# Minibinder variants against a Ligilactobacillus acidipiscis mobilization protein

The starting design was a 94-residue helical minibinder, modeled against a mobilization protein from Ligilactobacillus acidipiscis, possibly just one domain of it. All structures and binding effects here were computed predictions, not measurements.

Target sequence: MVLRLQRTQINFRLDETEYQKLTTSARAYGLTPSKYAQKLALDSRLVRPRLLPEKQQAAVRQLQGIGNNLNQIAKTAHIDPESVTADELQQLRLAVQKTWQLLK

Starting binder sequence: EDDRKEFFEELREMLKALDKLEKLLQEKKGRNEIIKKFKEAYKLYKKASKGLFDFFKEEARSQDDDYKEGERFLPKEGPEWMIDFFFDFIEFPD

A model of the two together, with the target as the first chain:
Amino acid sequence: MVLRLQRTQINFRLDETEYQKLTTSARAYGLTPSKYAQKLALDSRLVRPRLLPEKQQAAVRQLQGIGNNLNQIAKTAHIDPESVTADELQQLRLAVQKTWQLLK
Amino acid sequence: EDDRKEFFEELREMLKALDKLEKLLQEKKGRNEIIKKFKEAYKLYKKASKGLFDFFKEEARSQDDDYKEGERFLPKEGPEWMIDFFFDFIEFPD
């Protein structure tokens, strides 16, 4: 008796940047995008939403913001480093300092 | 304890890297030096984010049997964007 696995499909939408990131990463691992996404889902820990202590939640939000800002500034700096402003860097500095104070 | 100490030291190093980057911009240093410092700051961000995740994982593990059960499936290596993906996954947006 061959063990038959019933296949199901999950669809999700990606914008162009998300799609290129997924396909580039999948190619680096020698996988199709679908197989790569499947591998990430199976290898990652599925996390039930959980209320962290309020300070820890705030610190996570600060780090997510820092990462997003660094990604945006890095894209800008790759095209034209002089277009990066001191205000953008100060906002990153303040976010790092705020994360420090929340976890101190 | 060691993860907490390492996390704060990594944040301190990130602040120093941001200070240096700000000085490079003020001095209108060349593109290569600015890009090099950004790569350094991003590397420090990734290290600090991993450290914070490890710190919260330890706290959650001590209080959540379901978390302990699933810990072995966490991604440990991969392209740099995997850390950002995992970090977003911790806070599920609706």

Binder helix 1 lay along the target from L89 to K104, making mostly hydrophobic contacts, while its D19 and E22 formed salt bridges with target R93. Binder helix 2 covered target L63 through V84, and helix 3 reached target R50 and Q56. Mutations were always in the binder, and each variant was compared with the parent sequence, the best design up to that point.

## L18I, L52F

L to I at position 18 with L to F at position 52 ranked far higher and became the parent sequence. The pose shifted, and both residues kept their contacts and added one: I18 reached target L89, and F52 reached target V60 alongside L63 and L103. The ring plausibly filled the space between target helices better, though neither mutation was tested alone.

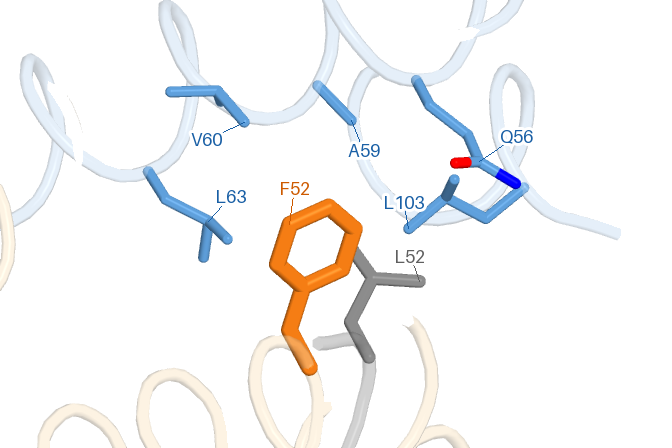
L to F at position 52 near target V60, L63 and L103, with the old side chain gray, the new one orange and target residues blue. The close-ups each come from a single predicted structure, whose polar contacts are dashed; some don't hold up in repeat predictions, and the text doesn't count them.

## E10L, Q63R, G70L

The calculation disfavored E to L at position 10, Q to R at position 63 and G to L at position 70. None of these positions touched the target steadily before or after, so the contacts did not explain the result.

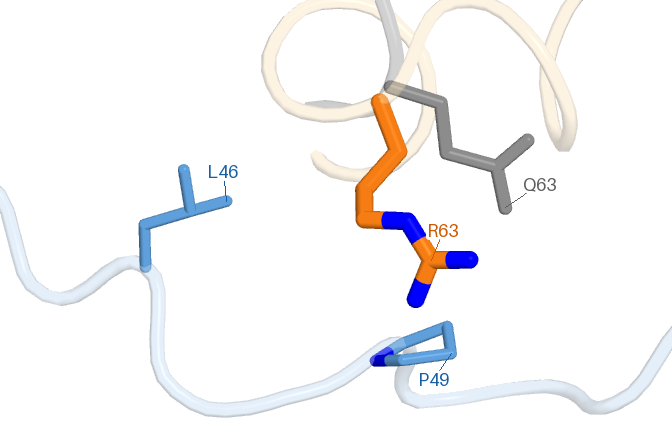
Q to R at position 63 with target L46 and P49, the old binder overlaid on the new pose.

## L11M, E59A, D88L

L to M at position 11, E to A at position 59 and D to L at position 88 ranked far lower. No reliable complex emerged. L11 had rested against target V96, T99 and W100, and E59 had hydrogen-bonded to target Q56, so disturbing either could have contributed.

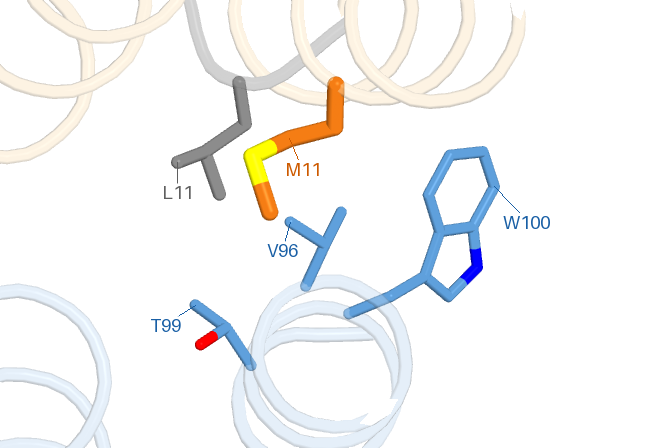
L to M at position 11 with target V96, T99 and W100.

## L21N, L25A

The predicted effect of L to N at position 21 and L to A at position 25 was strongly negative. The binder could not be placed with confidence. Both leucines had covered target L89, with L25 also reaching target V84, and a polar amide and a methyl group together probably offered too little hydrophobic surface.

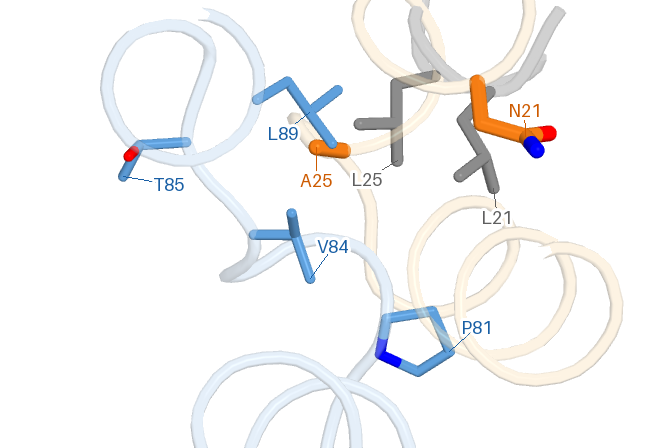
L to N at position 21 and L to A at position 25 near target V84 and L89, overlaid on the earlier pose.

## R4H, L21Y, G78A, I83L

R to H at position 4, L to Y at position 21, G to A at position 78 and I to L at position 83 ranked lower. Y21 still met target L89, but H4 only rested against target L103, where arginine had hydrogen-bonded to the backbone. Binder L11 also lost target T99 and W100, suggesting that helix 1 sat less well.

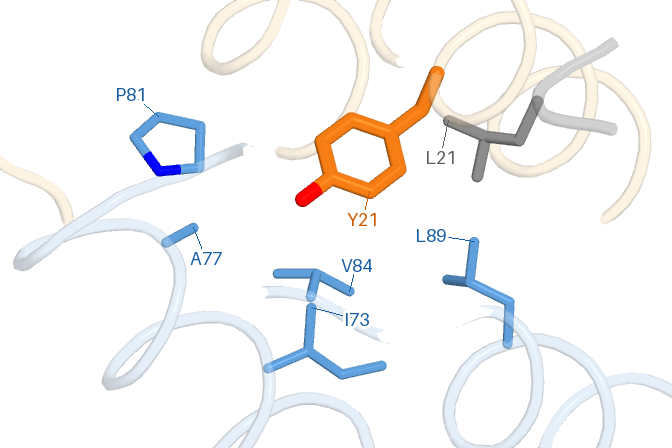
L to Y at position 21 with target I73, V84 and L89.

## F7T, L21R, Q63L, P75D

F to T at position 7, L to R at position 21, Q to L at position 63 and P to D at position 75 were predicted to weaken binding greatly. The pose became uncertain. Binder F7 had met target L103 and binder L21 had met target L89, leucines likely to be poor partners for small polar or charged side chains.

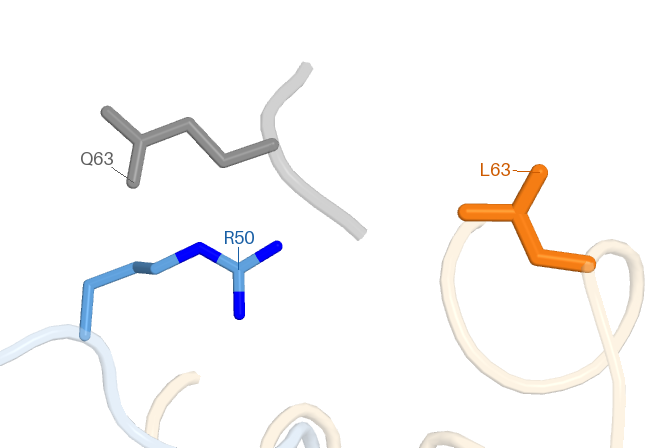
Q to L at position 63 with target R50, overlaid on the earlier pose.

## L11P, F85I

L to P at position 11 with F to I at position 85 was strongly disfavored by the calculation. There was no dependable pose. F85 had lacked a steady target contact, whereas proline, which has no backbone NH, could have distorted helix 1 right beside target V96 and W100.

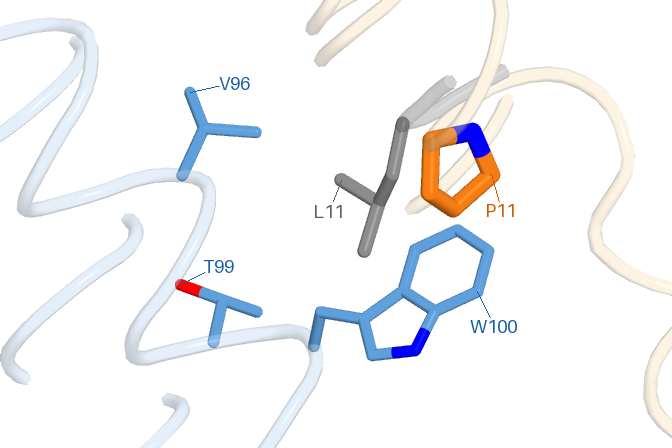
L to P at position 11 with target V96, T99 and W100, overlaid on the earlier pose.

## E22L, L25I, Y45I, E59R

E to L at position 22, L to I at position 25, Y to I at position 45 and E to R at position 59 ranked far lower. The model found no convincing placement. Leucine could not keep the salt bridge to target R93, and isoleucine probably could not match the ring's spread over target L63, I66, G67 and L70. All four positions had touched the target, leaving the cause open.

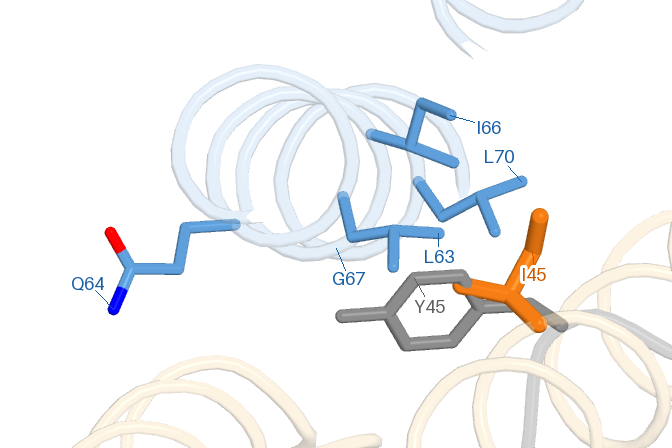
Y to I at position 45 with target L63, I66, G67 and L70, overlaid on the earlier pose.

## R31M, Y42R

For R to M at position 31 and Y to R at position 42, the predicted effect was strongly negative. The complex was not reliably modeled. Methionine could not reproduce the hydrogen bond from R31 to the target H78 backbone, and R42 put a charge where tyrosine had grazed target L70. Either might have mattered.

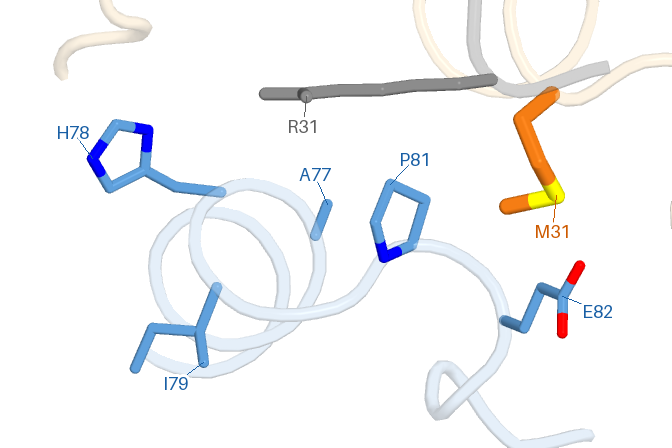
R to M at position 31 with target H78 and P81.

## F55Y, Q63R, F89V

F to Y at position 55, Q to R at position 63 and F to V at position 89 were favored by the calculation and carried forward. The pose shifted, but none of the new residues touched the target steadily, and only F55 had even brushed it, at target Q56. The contacts offered no explanation.

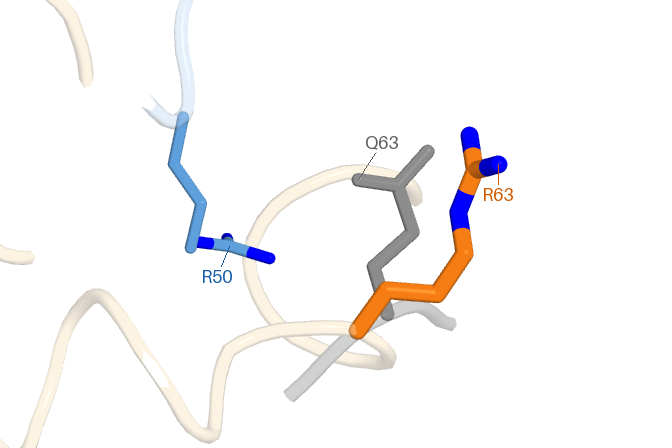
Q to R at position 63 with target R50, the old binder overlaid on the new pose.

## F7L, Y45F, F73Y, F92L

F to L at position 7, Y to F at position 45, F to Y at position 73 and F to L at position 92 ranked far lower. L7 no longer held target L103, and binder L92 lost target A74, perhaps because leucine reaches less far. F45 kept its packing but lost the hydrogen bond to the target L63 backbone, while Y73 picked up target R45.

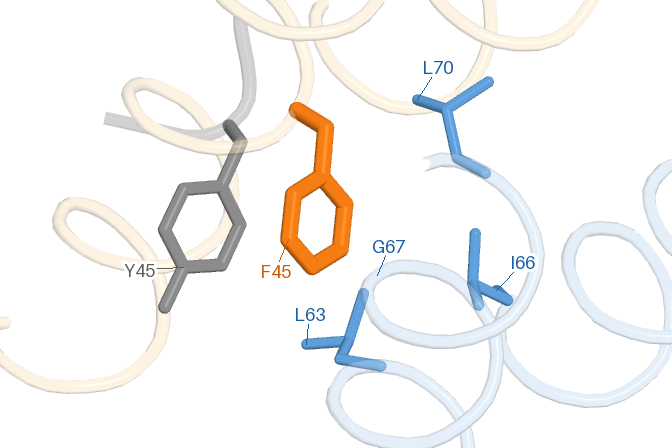
Y to F at position 45 with target L63, I66, G67 and L70, the old binder overlaid on the new pose.

## R31K, A41I, Y45F, D64F

R to K at position 31, A to I at position 41, Y to F at position 45 and D to F at position 64 were predicted to strengthen binding, and formed the new parent sequence. K31 traded hydrogen bonds to the target backbone for contact with target P81, I41 grazed target L70 and L92, and F64 stayed clear. Binder I34, I35 and Y42 gained target E82, P81 and L70 respectively, so helix 2 may have settled better, despite losses elsewhere. F45 kept the ring's contacts, suggesting that the hydroxyl was dispensable.

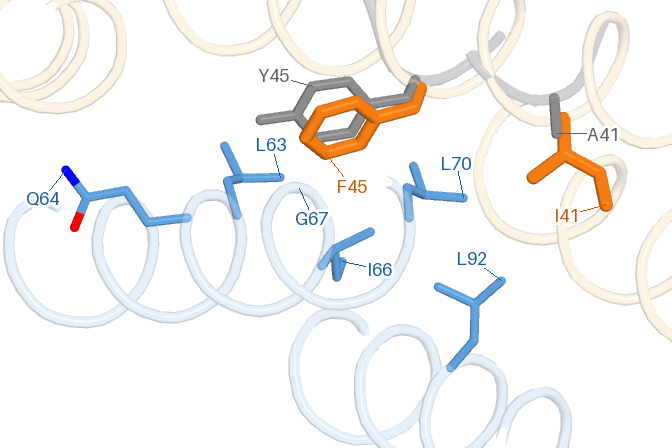
Y to F at position 45 and A to I at position 41 with target L63, I66, L70 and L92.

## F8L, I35L

F to L at position 8 with I to L at position 35 ranked lower. L8 kept target W100, L103 and K104 and added a backbone hydrogen bond to W100, while L35 kept target P81. The contacts did not account for the drop, though leucine may have fitted the tryptophan less well than a ring.

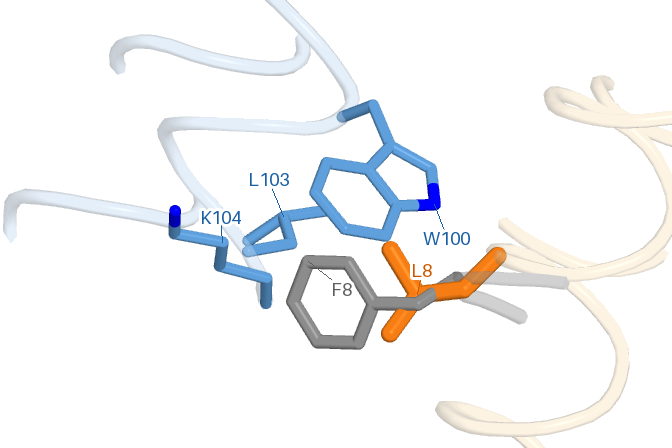
F to L at position 8 with target W100, L103 and K104, the old binder overlaid on the new pose.

## F7L, I35V, E59L, L74Q

The calculation strongly disfavored F to L at position 7, I to V at position 35, E to L at position 59 and L to Q at position 74. L59 gained target L52, P53 and Q56, and V35 kept target P81. However, L7 again lost target L103, and binder L25 lost target L89, losses that may have outweighed the new packing.

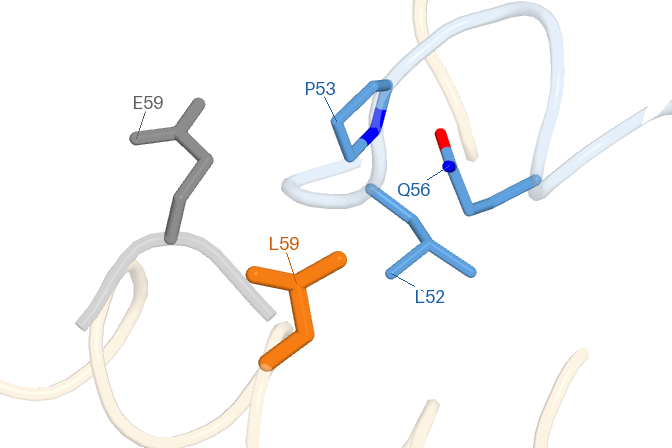
E to L at position 59 with target L52, P53 and Q56, the old binder overlaid on the new pose.

## L11R, R12N, F38Q, F85Y

L to R at position 11, R to N at position 12, F to Q at position 38 and F to Y at position 85 had a negative predicted effect. R11 lost target V96, N12 lost target W100, Q38 lost target L70 and A74, and Y85 lost target A74. Hydrophobic coverage thus thinned on both target helices, a plausible cause.

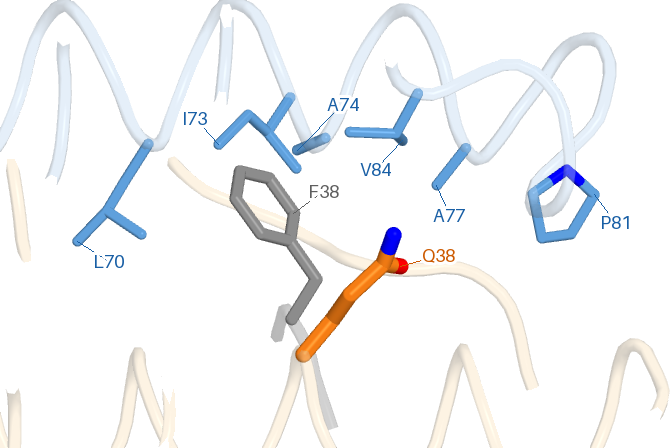
F to Q at position 38 with target L70, I73 and A74.

## E22Q, I35M, F38Y, L74Y

E to Q at position 22, I to M at position 35, F to Y at position 38 and L to Y at position 74 ranked lower. Neutral Q22 still touched target L89 but lost the salt bridge to target R93, a likely cost. M35 moved from target P81 to A77, and Y38 lost target L70.

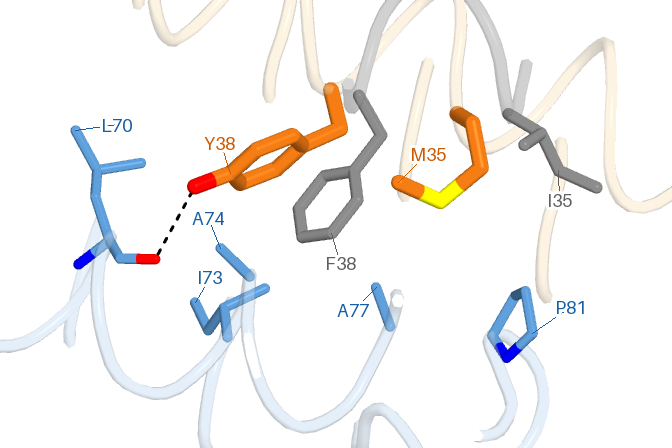
F to Y at position 38 and I to M at position 35 with target L70, I73, A77 and P81.

## L25N, F38L, L74R, E77R

L to N at position 25, F to L at position 38, L to R at position 74 and E to R at position 77 ranked about the same, so the parent sequence stayed. N25 retained only target L89, and L38 retained target I73 and A74 but not L70. Neither arginine made steady contact. A new hydrogen bond from binder K31 to the target H78 backbone may have offset the losses.

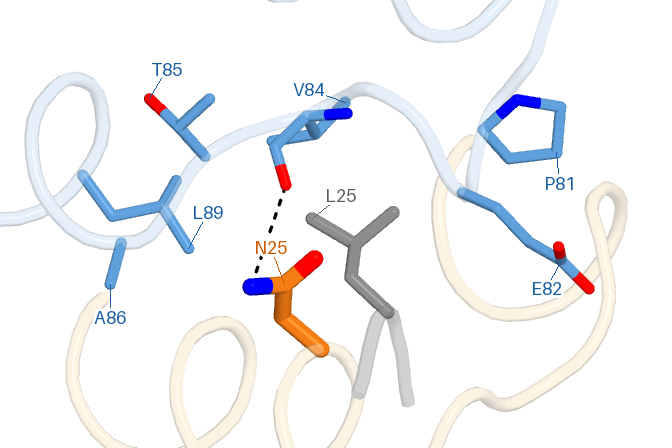
L to N at position 25 with target E82, V84 and L89.

## Y42Q, G70L

The predicted effect of Y to Q at position 42 and G to L at position 70 was roughly neutral, and neither was kept. Q42 gave up target L70 and only skimmed target A74, while binder I90 gained target N71. Binder position 70 stayed off the interface. The ring at position 42 appeared replaceable here.

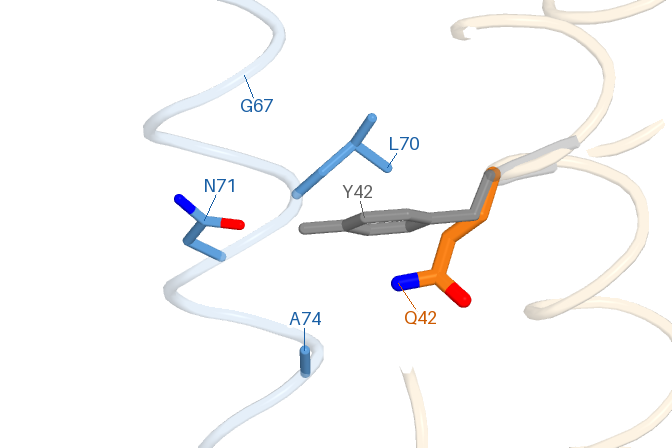
Y to Q at position 42 with target L70, N71 and A74.

## F7K, F56Y, M82A

F to K at position 7, F to Y at position 56 and M to A at position 82 were predicted to weaken binding. K7 lost target L103, and neighboring binder F8 lost target K104, which suggested looser packing at this end. Y56 moved from target Q56 to L52, and position 82 had no steady contact either way.

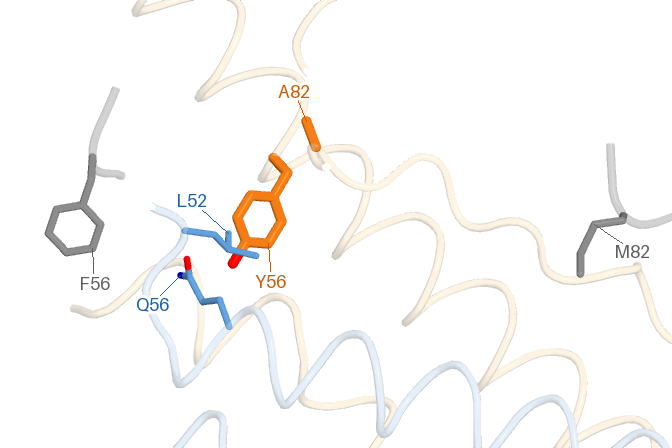
F to Y at position 56 and M to A at position 82 with target L52 and Q56, the old binder overlaid on the new pose.

## The final design and what the target favored

The best design came from the variant that mutated positions 31, 41, 45 and 64, and it retained the earlier I18, F52, Y55, R63 and V89. It ranked far higher than the start, with a confidently predicted interface.

Final binder sequence: EDDRKEFFEELREMLKAIDKLEKLLQEKKGKNEIIKKFKEIYKLFKKASKGFFDYFKEEARSRFDDYKEGERFLPKEGPEWMIDFFFDVIEFPD

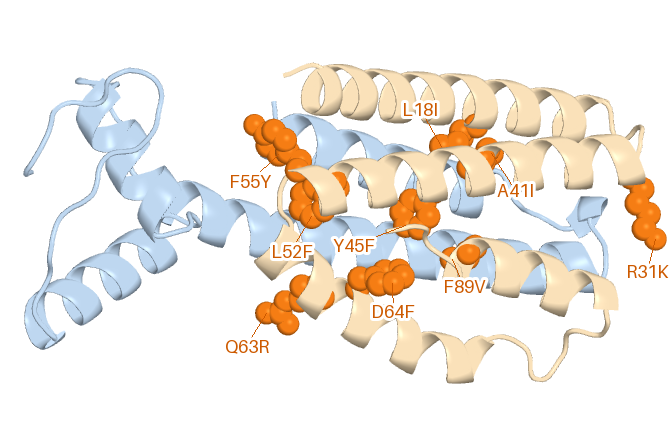
The final complex, with the target pale blue, the binder pale orange and side chains that differ from the start as orange spheres.

The predictions favored broad hydrophobic coverage of two target helices, although mutations always came in groups and single preferences remained inferences. On binder helix 1, that meant phenylalanines at positions 7 and 8 against target L103 and W100, leucines at 11 and 15 around target V96, and aliphatic residues at 18 and 21 near target L92 and L89. Acids at 19 and 22 paired with target R93.

On binder helix 2, the favored designs had isoleucines at 34 and 35 near target P81, a hydrophobic residue at 38 against target I73, a ring at 45 across target L63 to L70, and phenylalanine at 52 bridging target V60, L63 and L103. Positions 25 and 42 each accepted a polar amide in one variant.

The calculation argued against proline within helix 1 and against replacing binder F7, L11, L21 or E22, since every variant that did so ranked lower. Added contacts alone did not ensure a higher rank.